Interviewer: What surface does this nanobody cover on its target, a prophage protein from Enterobacteriaceae?

Designer: It covers a largely hydrophobic strand, with acidic patches on a nearby helix and loop. Every structure and outcome here comes from a computational prediction, not a measurement.

Interviewer: The target sequence is: MIVPVDAERDEQGYWTHPALSGSGCESAADFHDWLSSQGLQCFVMCMCDEAPELFSVRSGGEEPDARDWMPEPPDDDGWFLGSVHDTRYGPACYWLRHIRTG

The starting nanobody is: EVQLVESGGGLVQPGGSLRLSCAASGFTFRNYIMSWVRQAPGKGLEWIGRISRGGNTIYNPSLKSLVTISRDNSKNTLYLQMNSLRAEDTATYYCAKSGPDYLTSDNPLEAIDYWGQGTTVTVSS

Computed backbone of the complex, before any changes:
Amino acid sequence: MIVPVDAERDEQGYWTHPALSGSGCESAADFHDWLSSQGLQCFVMCMCDEAPELFSVRSGGEEPDARDWMPEPPDDDGWFLGSVHDTRYGPACYWLRHIRTG
Amino acid sequence: EVQLVESGGGLVQPGGSLRLSCAASGFTFRNYIMSWVRQAPGKGLEWIGRISRGGNTIYNPSLKSLVTISRDNSKNTLYLQMNSLRAEDTATYYCAKSGPDYLTSDNPLEAIDYWGQGTTVTVSS
């Protein structure tokens, strides 16, 4: 059972949960297969949507990294951080939660 | 179940204004990015814009000056304000909910997991 781990984010604010980094995922399809195999659901948040003030800093042609971004989980219970990573839309994070099955 | 119910459509004269509403239920509304999309008769879908859970908006550049999207999380309601309406703004307007994994595609329409039934706006002189 995958459990929350304290994120030791790098100098740019990026981090991946050890269970995900050890999974061998290389594509979106791999990630979704991995989620299913672990009984997990995900919730994505983009820094440009969640903290637009951080995304709009200095326009010298460089997009900001995630170092100053402190993402907050969805309001529902049970979400834990799965990753903070760069995307073509800027920094994003994935929240993970165990699917409750009957 | 997720339900999105649009209202406020109707006939309006050119230059007029109209405010559309979308009542949401069946999900935690305040967590999700919400969008408006329209479809003119005989045309494809046109994404209008989206609003984050904290109120940050991103608009289709061609429509940015004509529209304002807002939300009231305490009422589970999404709004679209339209001003200076023209005949070409005649369309069915849809309320739309993004899925939790909305970054899977460059096409904003592909991020949408639930749609309302639409409300029709007719701009006619």

Numbering runs sequentially along each chain. What does D101L do in the binder's CDR3?

Designer: It is expected to enhance affinity. Asp101 hydrogen-bonds to target His32 and touches target Cys42, while Leu101 keeps only the cysteine contact. A few contacts elsewhere also go, so the gain may come from sparing a charge the cost of partial burial. This mutant becomes the parent sequence.

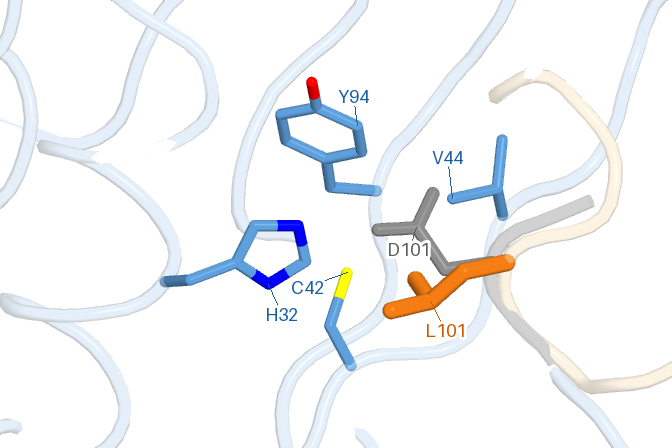
D101L is shown near target His32 and Cys42, with the old side chain gray, the new one orange and target residues blue. Only one of the repeated predictions is pictured each time, with dashes for its possible hydrogen bonds; some don't hold up in repeat predictions, and the text doesn't count them.

Interviewer: What about Y32M/S105K?

Designer: Computed binding goes down sharply. In the parent sequence, Tyr32 of CDR1 rests against target Phe43, while Ser105 of CDR3 only grazes target Tyr89. The mutant has no reliable modelled complex; lost aromatic packing and the added charge are both possible causes.

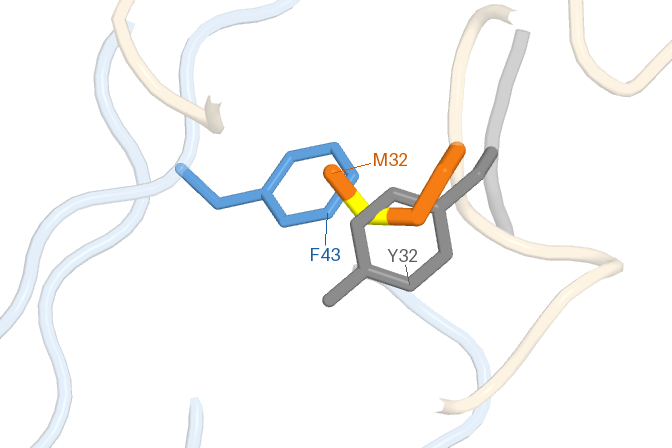
Y32M is shown beside target Phe43.

Interviewer: And L103I/T104F, in CDR3?

Designer: Computed binding goes up. Ile103 keeps leucine's contact with target Val44 and adds target Cys46. Thr104 has no stable partner, whereas Phe104 lies against target Phe31, His32 and Tyr94. The extra nonpolar contact probably helps, and both changes enter the parent sequence.

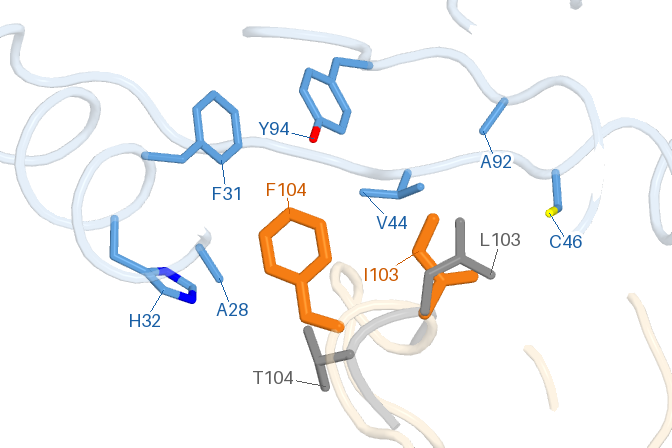
L103I/T104F is shown among target Phe31, His32, Val44, Cys46 and Tyr94.

Interviewer: How does L101V/F104I fare?

Designer: It is expected to reduce affinity greatly. Val101 loses target Cys42, and Ile104 leaves the aromatic cluster, each making only a glancing contact. Binder Tyr102 also loses its hydrogen bond to target Asp49. The smaller side chains seem to fit poorly, despite contacts gained elsewhere.

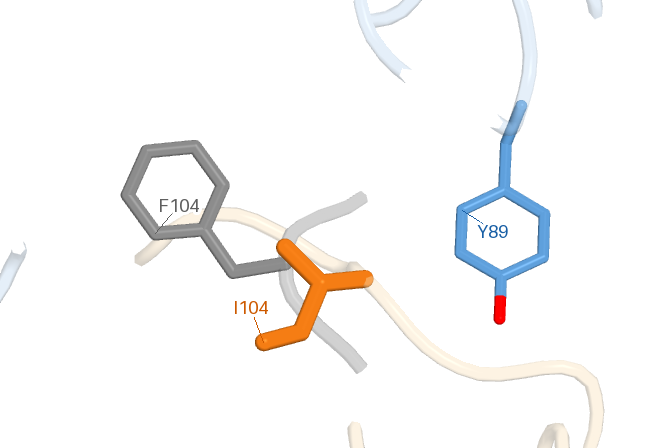
F104I is shown near target Tyr89, with the old binder laid onto the new pose.

Interviewer: What happens with R30K/N31I in CDR1?

Designer: Computed binding falls steeply. Arg30 forms a salt bridge with target Asp75, and Asn31 hydrogen-bonds to target Asp76 and the Asp75 backbone. The mutant cannot be placed confidently. Lysine keeps the charge, but isoleucine's side chain cannot make those hydrogen bonds, which may be the greater cost.

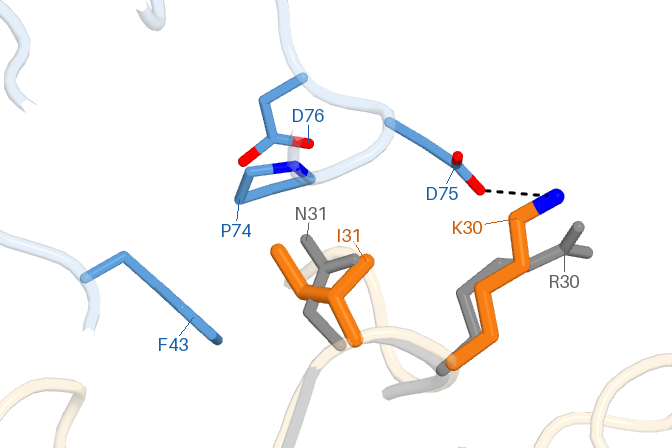
R30K/N31I is shown with target Phe43, Pro74, Asp75 and Asp76.

Interviewer: And F104Q/E110P?

Designer: A large drop in affinity is expected, with no dependable structure. Glutamine removes the Phe104 ring from the target's aromatic cluster. Binder Glu110 has no lasting target contact, but proline there could distort CDR3.

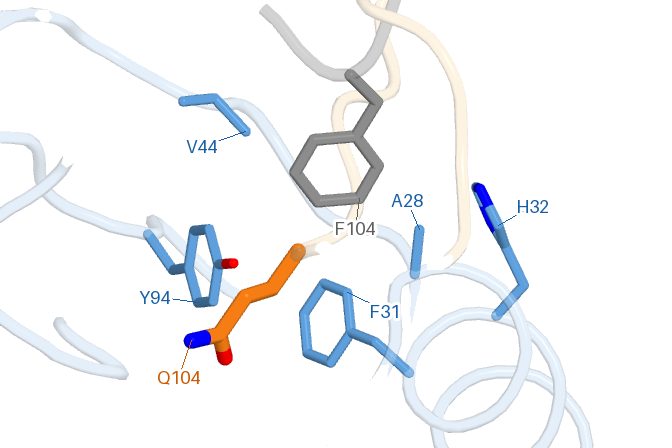
F104Q is laid onto the earlier pose, near target Phe31, His32 and Tyr94.

Interviewer: What does S52N/L101I/I103N do?

Designer: It is expected to reduce affinity markedly. In the parent sequence, Ser52 of CDR2 hydrogen-bonds to the backbone of target Asp49, while Leu101 and Ile103 cover the strand. Polar Asn103 may suit target Val44 and Cys46 poorly, but the mutant's placement is uncertain and no change is isolated.

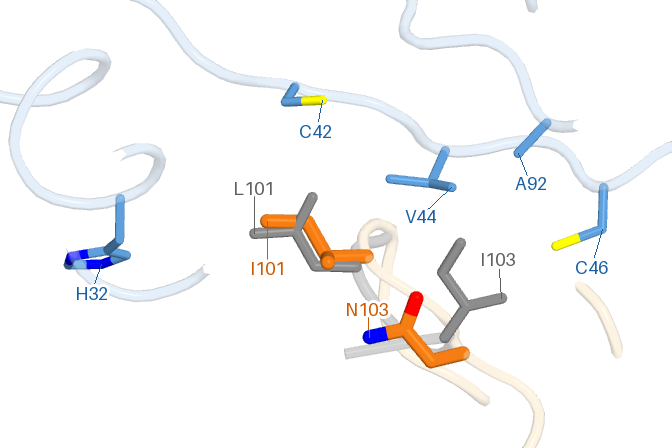
L101I/I103N is shown along target Cys42, Val44 and Cys46.

Interviewer: What about P100V/L101I?

Designer: Computed binding goes far down, and no trustworthy pose emerges. Binder Pro100 sits against target Phe43 and shares a backbone hydrogen bond with target Val44. Two adjacent beta-branched residues may disturb that alignment.

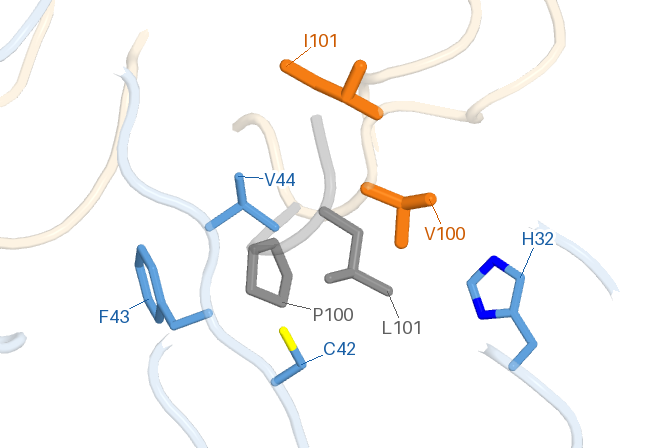
P100V/L101I is laid onto the earlier pose, beside target Cys42, Phe43 and Val44.

Interviewer: And G99S/I103P/F104T, all in CDR3?

Designer: This mutant is expected to enhance affinity. Ser99, like the glycine, has no steady partner. Pro103 keeps target Val44 but releases Cys46, and Thr104 meets target Tyr89 instead of the aromatic cluster. Binder Tyr102 switches its hydrogen bond from target Asp49 to His32. Serine and proline may stiffen the loop in a different arrangement, and all three changes join the parent sequence.

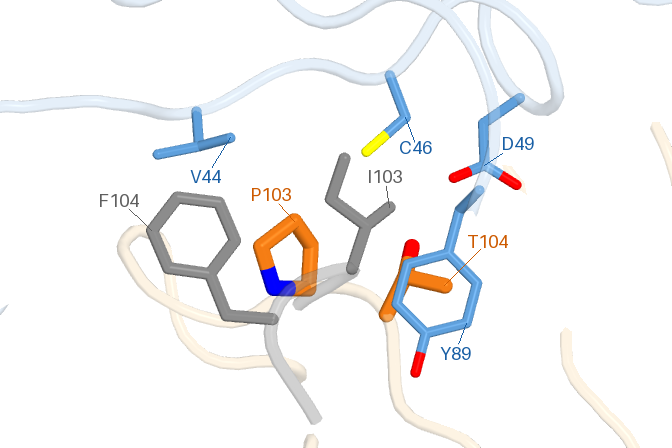
I103P/F104T is shown near target Val44, Cys46 and Tyr89, with the old binder laid onto the new pose.

Interviewer: How does D106W compare?

Designer: Computed binding drops heavily. Trp106 gains packing against target Val44, Cys46 and Tyr89, but gives up the aspartate's salt bridge to target Arg88 and a hydrogen bond to Tyr89. Added bulk apparently cannot replace those polar partnerships.

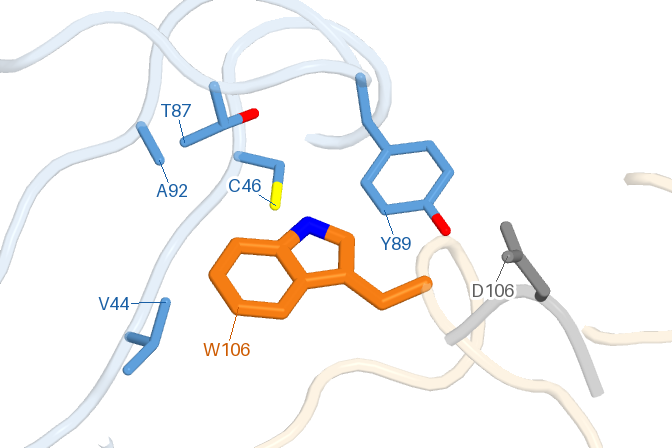
D106W is shown near target Val44, Cys46 and Tyr89, with the old binder laid onto the new pose.

Interviewer: What about R30H/I33R in CDR1?

Designer: It is expected to reduce affinity. His30 replaces the salt bridge to target Asp75 with a hydrogen bond. Arg33 trades contact with target Asp49 for a hydrogen bond to the target's Val44 backbone, and binder Thr28 loses target Asp76. A looser hold on the acidic loop is a plausible cause.

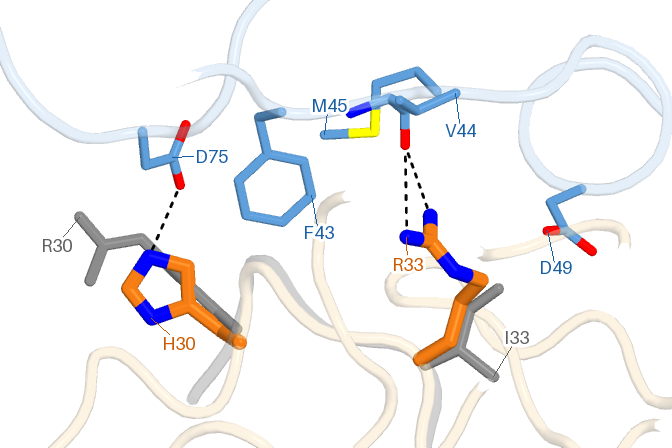
R30H/I33R is shown with target Val44, Asp49 and Asp75.

Interviewer: And P100L?

Designer: Computed binding goes down sharply, leaving no credible pose. Leucine is hydrophobic too, so proline's value probably lies in its compact ring, which shapes the backbone against target Phe43 and Val44.

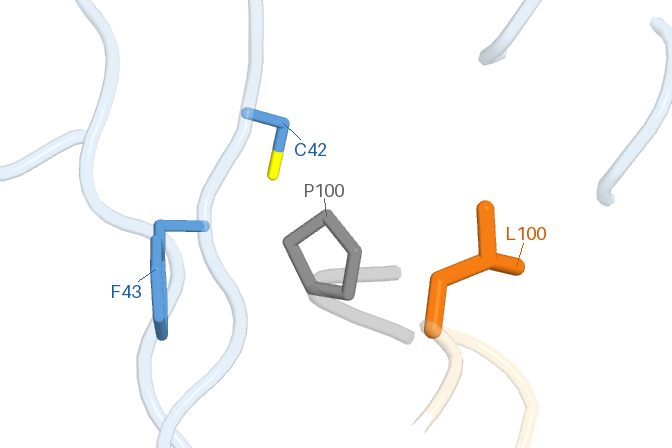
P100L is laid onto the earlier pose, beside target Cys42 and Phe43.

Interviewer: What does L101Q/P103I do?

Designer: Computed binding goes down. Gln101 hydrogen-bonds to the backbone of target Cys42 but loses leucine's packing on target His32 and Cys42. Ile103 adds contact with target Tyr89, while binder Tyr102 loses target His32. Either added polarity or a more flexible loop could be responsible.

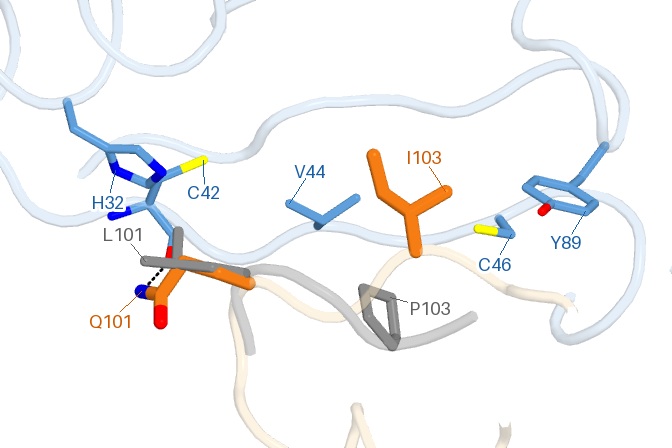
L101Q/P103I is shown with target His32, Cys42, Val44 and Tyr89.

Interviewer: How about R53N in CDR2?

Designer: It is expected to reduce affinity severely. Arg53 lies along target Met45, forms a salt bridge with target Glu50 and hydrogen-bonds to the target backbone at Glu72 and Pro73. The mutant has no reliable placement, presumably because short, neutral asparagine cannot span those partners.

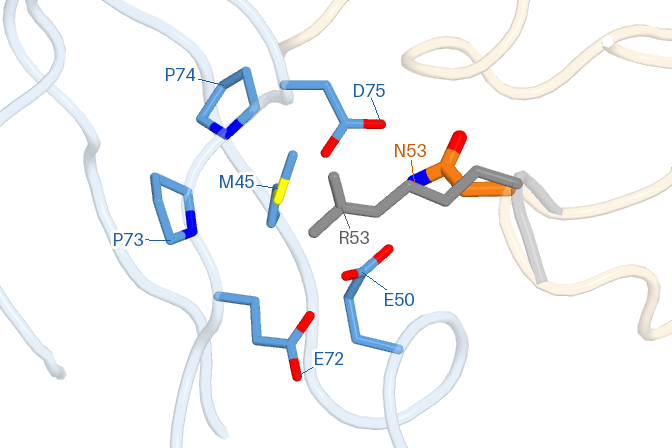
R53N is laid onto the earlier pose, among target Met45, Glu50, Glu72 and Pro73.

Interviewer: And T104D?

Designer: Computed binding declines. Asp104 still touches target Tyr89, so its own contacts do not explain this. Binder Tyr102 loses target His32, suggesting that the new charge shifts the loop.

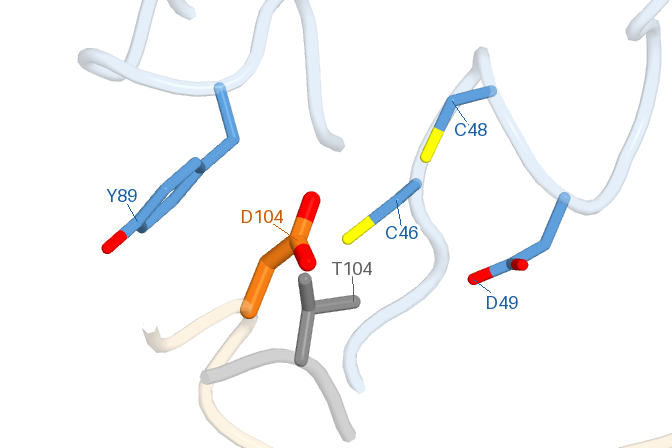
T104D is shown near target Asp49 and Tyr89.

Interviewer: What happens with I33Y/N56I/T104Y?

Designer: Affinity is expected to fall a long way. In the parent sequence, these positions touch target Asp49, Pro52 and Tyr89, respectively. The tyrosines may crowd the interface, though no dependable structure is available to show it.

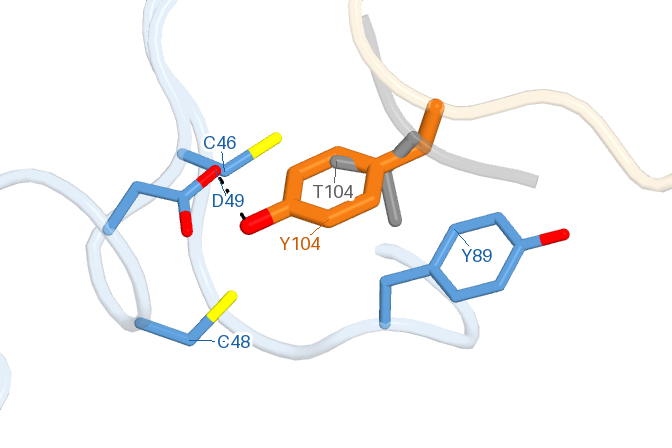
T104Y is shown near target Cys46, Asp49 and Tyr89.

Interviewer: Which design ranks best overall?

Designer: The one carrying G99S/D101L/L103P relative to the start, with position 104 back at threonine. Its computed binding is far stronger than the start's, and its interface is confidently modelled.

Its sequence is: EVQLVESGGGLVQPGGSLRLSCAASGFTFRNYIMSWVRQAPGKGLEWIGRISRGGNTIYNPSLKSLVTISRDNSKNTLYLQMNSLRAEDTATYYCAKSSPLYPTSDNPLEAIDYWGQGTTVTVSS

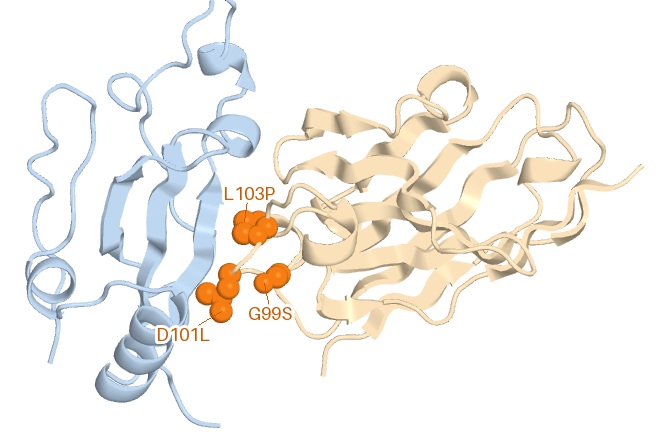
The final complex shows the target in pale blue, the binder in pale orange and side chains that differ from the start as orange spheres.

Interviewer: What does this target want from a binder?

Designer: Along the target strand and nearby His32, the predictions favor binder Tyr32, Pro100, nonpolar Leu101 and Tyr102. Binder positions 103 and 104 seem coupled: isoleucine with phenylalanine does well, and proline with threonine, alongside Ser99, does better. Around this core, complementary charges are favored, with binder Arg30, Arg50 and Arg53 facing target Asp75, Asp49 and Glu50, and binder Asp106 facing target Arg88. Binder Asn31 adds hydrogen bonds to the acidic loop. The predictions argue against replacing Pro100, giving up the salt bridges at 53 or 106, or putting aspartate at 104.